The target is dUTP diphosphatase from Halorhodospira: MLDPYGSCLVQHIILDPRLREERYKMRRASAQAAGIDVRACIDEPLTLRPGAKELVPLGVALNIDDAWACALLMPRSGLAHKHGLTLSNSVGLIDSDYQGQVFASVYHTGCPDREYTIEPMERIGQLVFAPVFRVDLVEVTEFAPSERGEGGFGSSGAA

The starting binder is a 118-residue nanobody: QVKLEESGGGLVQAGGSLRLSCAASGSDVDFGVMGWFRQAPGKEREFVADIVLGSGRTYYADSVKGRFTIYRDNYKNTVYLQMNSLKPEDTAVYYCNAIDEDLRSSYWGQGTQVTVSS

The two are predicted to dock like this:
């Protein structure tokens, strides 16, 4: 549900009560940060060897409930660059009617070639909420010409 | 169509045990996570336990840790919840939940009643 005064209200359910603690509450890192931090809601440290992946619970469920919006689960640039810890699907797309627990499919790229240990409640990703267009695809056999379309499909030229 | 079917609910005295089963059928969908939620009358649905099917890793709500155990049987596409040391507070409808392997679809069973008498 979008708020025309500059905020979008999204219902969420806290599944891991540690997220209610002030130090772990979901929040933006700064007033202008696009992402809301999410944390590994695990009880024991989780070690990933180079090339490994694991599903990590984020302790929250969302109800965006607006077909014109979605959430994107993004990796943290510092973890990815310094430690090779990213998401196996690059970006997790969360549809507005998905109400299950949000999981991160974490992936160790193998660069650097040393293991990484995720600590309980460590920030491992961020949620970005975005508007999306509702698109109906219309199949065609050719396109109308454009300034950049000389090499595209639909040309019937003798070349 | 994915179908999740819970069984094993019933009436039990406080301190007793029950084992819930959730069987998945009706589709070629691969699941990444299966688990249990519960809802008592007049209360919101709450998380109970999950199991990550690839690794076998399990997660529990604090209120059930040490008393409940979730485990799987991949041969039958079935997940179990062993509930020991049951309390009246555990009285609820228990719903099986499954999340597909690409983490984009969530499925729910129709629920099974668990009633714990004092």
């Amino acid at each position: 549900m979008l708020d025309p005064y500059g905020s979008c209200l999204v219902q969420h359910i806290i599944l891991d009560p540690r997220l209610r603690e002030e130090r772990y509450k979901m929040r933006r890192a700064s007033a202008q940060a696009a992402g809301i931090d999410v944390r590994a809601c695990i009880d024991e440290p989780l070690t990933l060897r180079p090339g490994a992946k694991e599903l990590v619970p984020l302790g929250v469920a969302l109800n965006i409930d607006d077909a014109w919006a979605c959430a994107l689960l993004m990796p943290r640039s510092g973890l990815a660059h310094k430690h090779g810890l990213t998401l196996s699907n690059s970006v997790g797309l969360i549809d507005s009617d998905y109400q299950g627990q949000v999981f991160a499919s974490v992936y160790h790229t193998g660069c650097p070639d040393r293991e990484y240990t995720i600590e309980p409640m460590e920030r491992i990703g961020q949620l970005v909420f975005a508007p999306v267009f509702r698109v109906d695809l219309v199949e065609v056999t050719e396109f109308a010409p454009s300034e950049r379309g000389e090499g595209g499909f639909g040309s019937s030229g003798a070349a | 169509q994915v179908k999740l079917e819970e069984s094993g609910g019933g009436l039990v005295q406080a301190g007793g045990s029950l084992r819930l089963s959730c069987a998945a059928s009706g589709s070629d969908v691969d699941f990444g996570v299966m688990g249990w939620f519960r809802q008592a009358p007049g209360k919101e649905r709450e998380f109970v336990a999950d199991i990550v099917l690839g690794s076998g890793r399990t997660y529990y709500a604090d209120s059930v840790k040490g008393r409940f155990t979730i485990y799987r049987d991949n041969y039958k596409n079935t997940v179990y919840l062993q509930m020991n040391s049951l309390k009246p507070e555990d009285t609820a409808v228990y719903y099986c939940n499954a999340i597909d392997e690409d983490l984009r679809s969530s499925y729910w069973g129709q629920g099974t009643q668990v009633t714990v008498s004092s």

The site spans strands and loops, mixing hydrophobic side chains with acidic ones. Binder V33, V52, I99 and L103 cover a patch formed by target L55, Y98 and F103. Binder Y59 rests against target I42 and P57, and framework F47 against target L15. Salt bridges join binder K65 to target D43 and binder R104 to target D95. Numbering runs sequentially along each chain rather than following an antibody scheme.

Every structure and binding outcome here comes from computation, not from experiment.

## G32S and V52I

What happens when G32S in CDR1 is paired with V52I in CDR2? Predicted affinity is higher, and both mutations are carried forward. Binder V52 touches target L55, while the larger isoleucine also reaches target F103. Position 32 only grazes target L55 either way, and binder S106 loses its contact with target Y98. Fuller hydrophobic packing is a plausible cause, though neither mutation is tested alone.

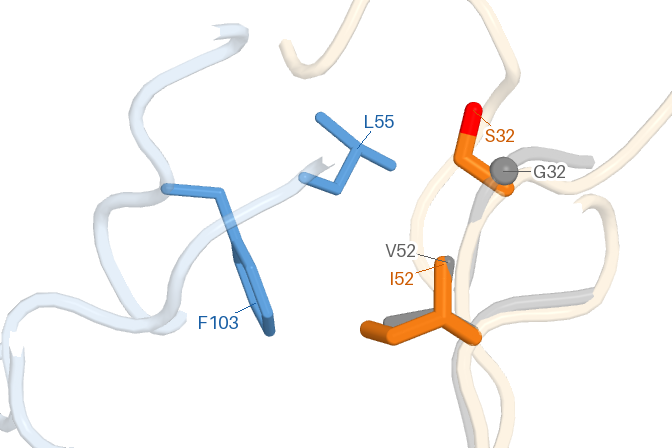
G32S and V52I near target L55 and F103, with old side chains in gray, new ones in orange and target residues in blue. Each close-up shows one of several predicted models, with close polar atoms joined by dashes; some don't hold up in repeat predictions, and the text doesn't count them.

## I99V and S105G

How does CDR3 respond to I99V with S105G? This mutant is a poorer predicted binder than the best design so far. Binder I99 lies against target Y98 and F103, whereas valine only brushes Y98. Binder position 105 stays marginal, and S106 regains target Y98. Lost packing at 99 may be responsible, but the two mutations are not separated.

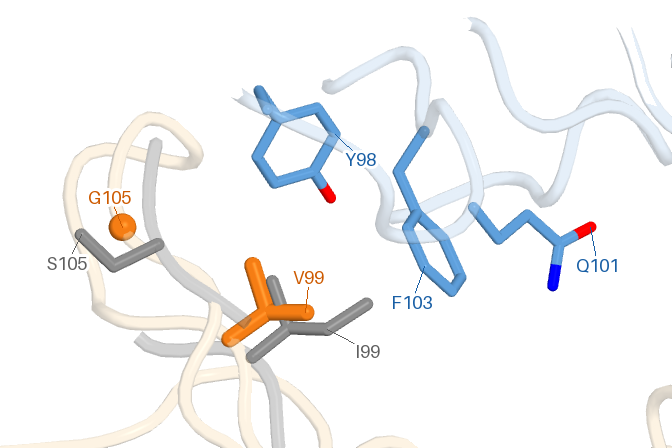
I99V and S105G beside target Y98, Q101 and F103.

## L103E

What does L103E, a negative charge in CDR3, do? It is predicted to impair binding. The leucine sits against target L55 and F103, while glutamate finds no lasting partner. A carboxylate is probably a poor match for this greasy surface.

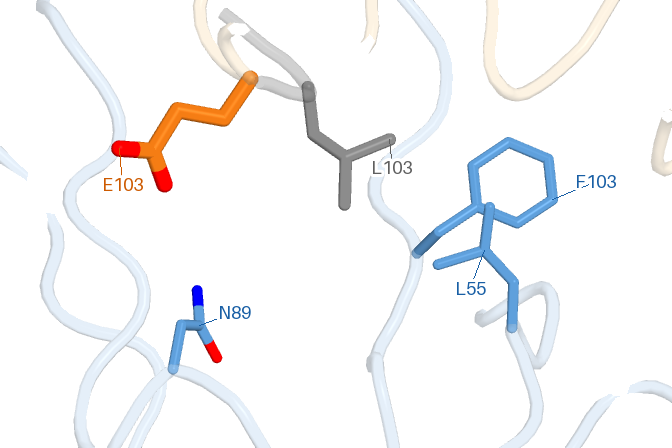
L103E with target L55, N89 and F103.

## D100G

What if D100G removes an acidic side chain from CDR3? The mutation is expected to enhance affinity, and it joins the best design so far. Neither residue holds a stable contact with the target, so the contacts do not explain the gain. Glycine might let the loop settle differently, or shedding a negative charge might help near an acidic site.

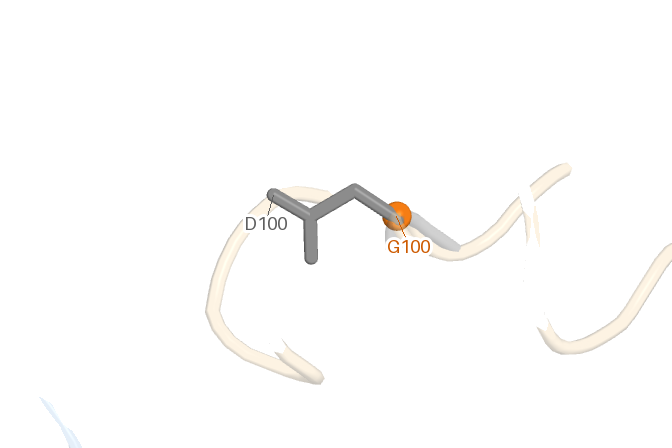
D100G, with no target residue close enough to be drawn.

## Y59M

How does Y59M in CDR2 fare? Predicted affinity is lower. Methionine keeps the tyrosine's contact with target P57 but trades target I42 for L15 and Q101. Binder F47 and D62 pick up target L15 and P17, respectively. Meanwhile binder R57, which in the best design so far leans on target L46 and pairs with target E54, loses both. The cost may lie in this wider rearrangement.

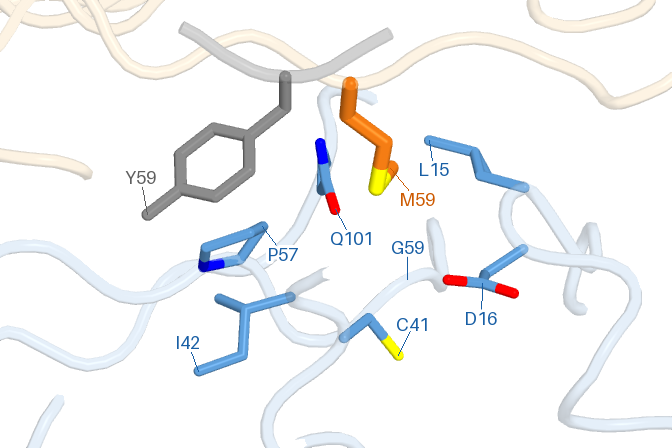
Y59M among target residues including L15, I42, P57 and Q101.

## R57N

What follows from R57N, also in CDR2? It is expected to reduce affinity. Arginine lies along target L46 and E54 and forms a salt bridge with the glutamate. The shorter, neutral asparagine offers only hydrogen bonding to E54, which suggests that reach and positive charge are useful here.

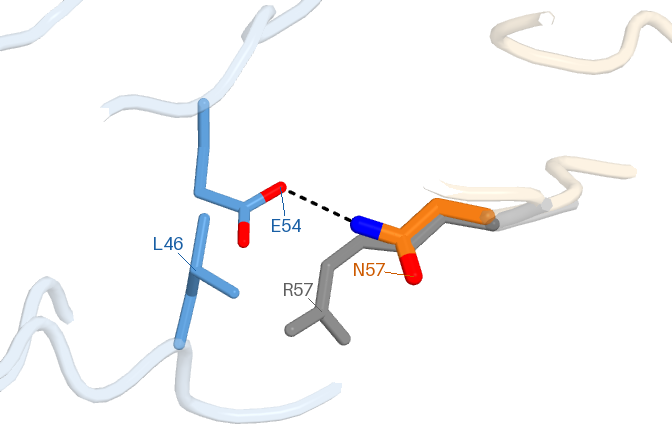
R57N next to target L46 and E54.

## S105T

Does S105T in the binder's CDR3 make a difference? Predicted affinity is about the same, so serine stays. Both side chains merely skim target Y98, and the extra methyl group apparently finds little to do.

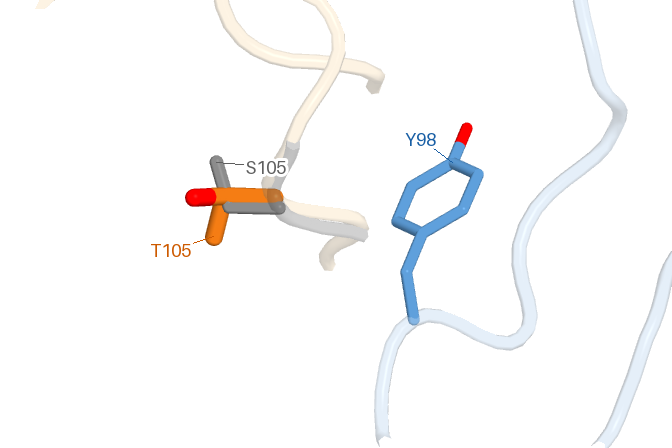
S105T beside target Y98.

## S32A and Y59M

What happens when Y59M is combined with S32A? Predicted binding is essentially unchanged, and neither mutation is kept. Alanine, like serine, only grazes target L55. Methionine now meets target C41, I42 and D43, where tyrosine meets I42 and P57, and binder I52 loses target F103. Since Y59M alone is unfavorable, S32A may offset it, though alanine's contacts do not show how.

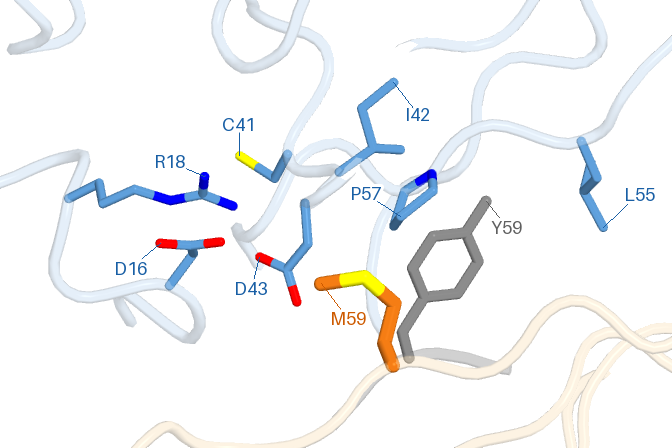
Y59M in the double mutant, with target residues including C41, I42, D43 and P57.

## R104N

What is the effect of R104N in CDR3? It is predicted to improve binding and is carried forward. Arginine touches target L93 and forms a salt bridge with target D95. Asparagine instead hydrogen-bonds to the backbone of both residues and to the D95 side chain, while nestling against target I94 and D95. Its compact amide can both donate and accept hydrogen bonds, and that close fit seems to outweigh the lost charge pair.

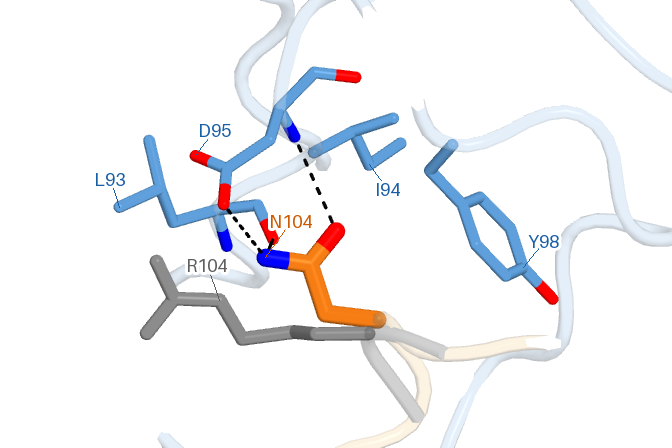
R104N with target L93, I94, D95 and Y98.

## N104V

What if N104V puts a branched hydrophobic residue there? Predicted affinity is far lower. Valine still touches target I94, but the hydrogen bonds to target L93 and D95 vanish. It probably leaves those polar groups without a good partner.

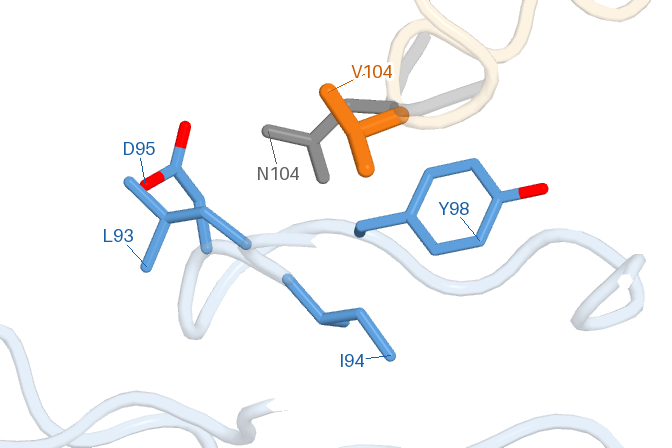
N104V with target L93, I94, D95 and Y98.

## N104L

How about N104L, which is closer to asparagine in shape? This mutant is a much poorer predicted binder than the best design so far. Leucine loses the hydrogen bonds and the snug packing, making only glancing contact with target L93 and Y98. Similar shape appears insufficient without the polar atoms.

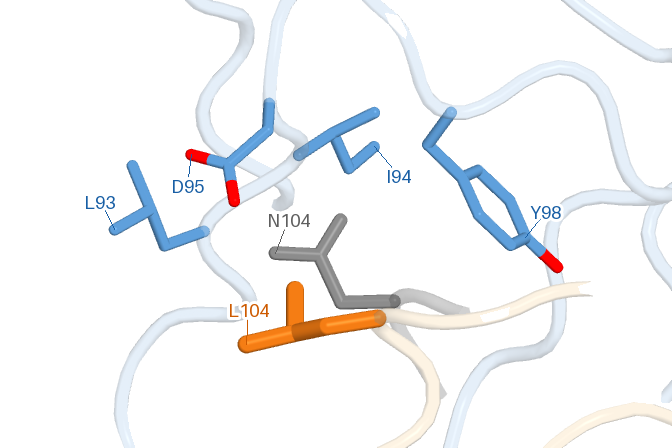
N104L with target L93, I94, D95 and Y98.

## N104Q

What does N104Q do by placing the amide one carbon farther out? It is expected to reduce affinity, though less severely than valine or leucine. Glutamine retains hydrogen bonds to the backbone of target L93 and D95, but gives up the bond to the D95 side chain and the packing against I94 and D95. Length seems to matter along with chemistry, and N104 stays.

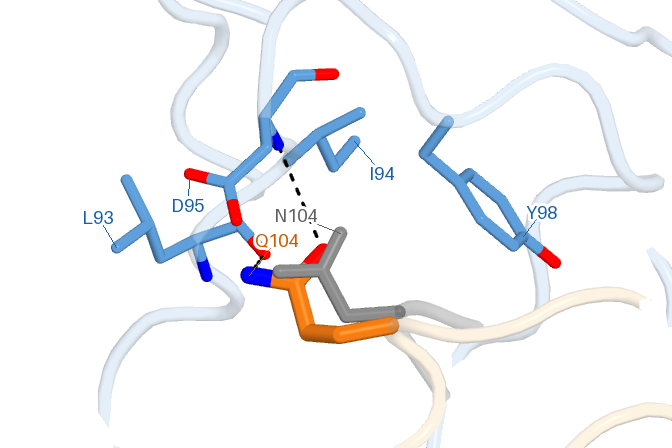
N104Q with target L93, I94, D95 and Y98.

## S32R

How does CDR1 take the long, charged side chain of S32R? Predicted affinity is lower. Serine hardly reaches target L55, and arginine makes only faint contact with target L55 and S105. These contacts offer no clear reason for the loss.

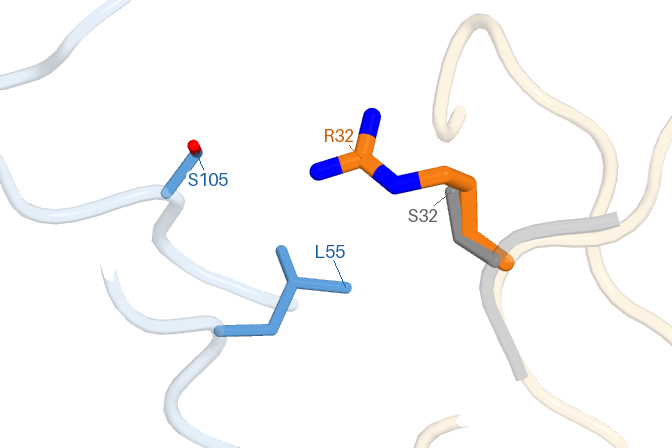
S32R near target L55 and S105.

## S32G and L103F

What comes of restoring glycine with S32G while adding a ring with L103F? The pair is predicted to impair binding. Binder position 32 still brushes target L55, and phenylalanine rests on that residue as leucine does. The contacts leave the drop unexplained, and either mutation could be responsible.

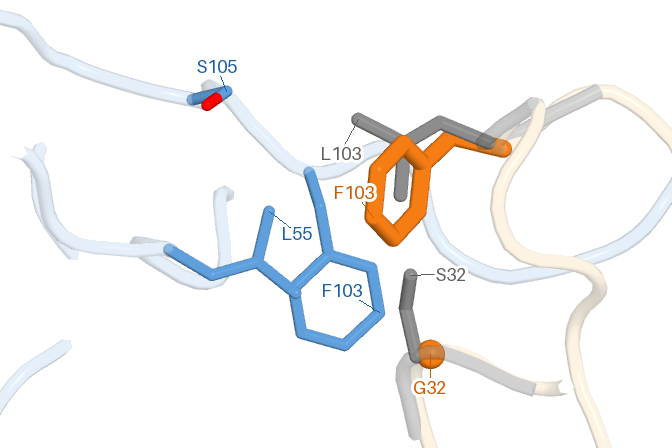
S32G and L103F with target L55, F103 and S105.

## S32W and L103M

What about S32W together with L103M? Predicted affinity is far lower. Tryptophan presses against target L55, which serine only grazes, and methionine keeps the leucine's contact with L55 while adding target S105. Added contact does not bring a better prediction here. Crowding around target L55 is one possibility, but the blame cannot be assigned to either mutation.

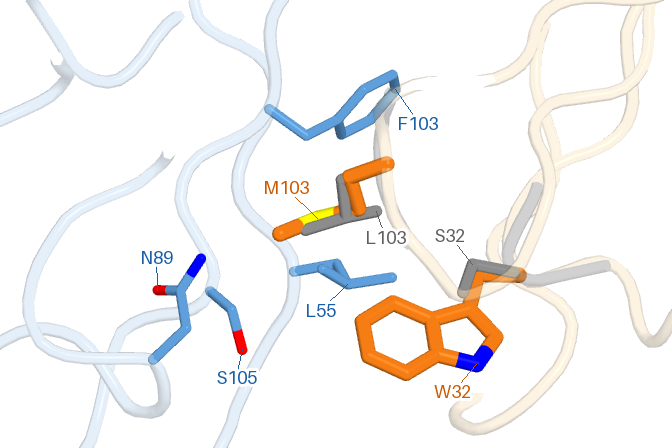
S32W and L103M with target L55, N89, F103 and S105.

## The resulting design

The best design overall carries G32S, V52I, D100G and R104N. It is a far better predicted binder than the starting nanobody, and its interface is modelled with confidence.

Its sequence is: QVKLEESGGGLVQAGGSLRLSCAASGSDVDFSVMGWFRQAPGKEREFVADIILGSGRTYYADSVKGRFTIYRDNYKNTVYLQMNSLKPEDTAVYYCNAIGEDLNSSYWGQGTQVTVSS

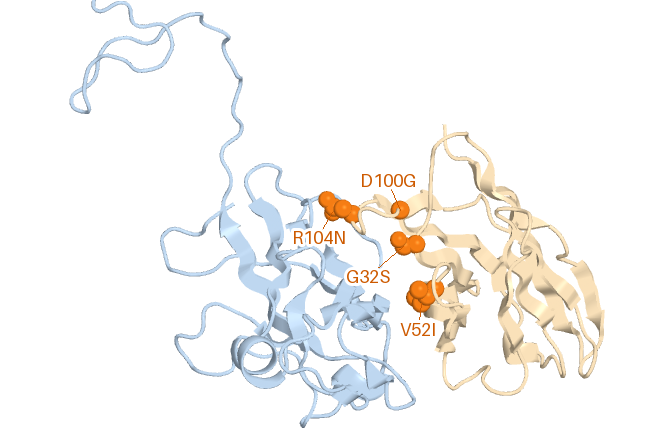
The whole final complex, with the target in pale blue, the binder in pale orange and the side chains that differ from the start as orange spheres.

## What this target wants

The predictions favor aliphatic side chains over target L55 and F103, supplied by binder V33, I52, I99 and L103. Beside that patch, they favor a short amide at binder position 104 that can hydrogen-bond to target L93 and D95. Asparagine outranks arginine and glutamine there, while valine and leucine are heavily penalized.

Around this core, the favored design keeps positive charges at binder R57 and K65, facing target E54 and D43, and a tyrosine at 59 against target I42 and P57. Framework F37 and F47 cover target L15, and binder S106 meets target Y98, although these positions, like V33 and K65, are never varied. Glycine is preferred to aspartate at binder position 100 despite making no lasting contact.

The predictions argue against glutamate at binder position 103 and against trading R57 for a short neutral residue. They also suggest keeping position 32 small and leaving I99 and L103 as they are, with the caution that much of that evidence comes from paired mutations.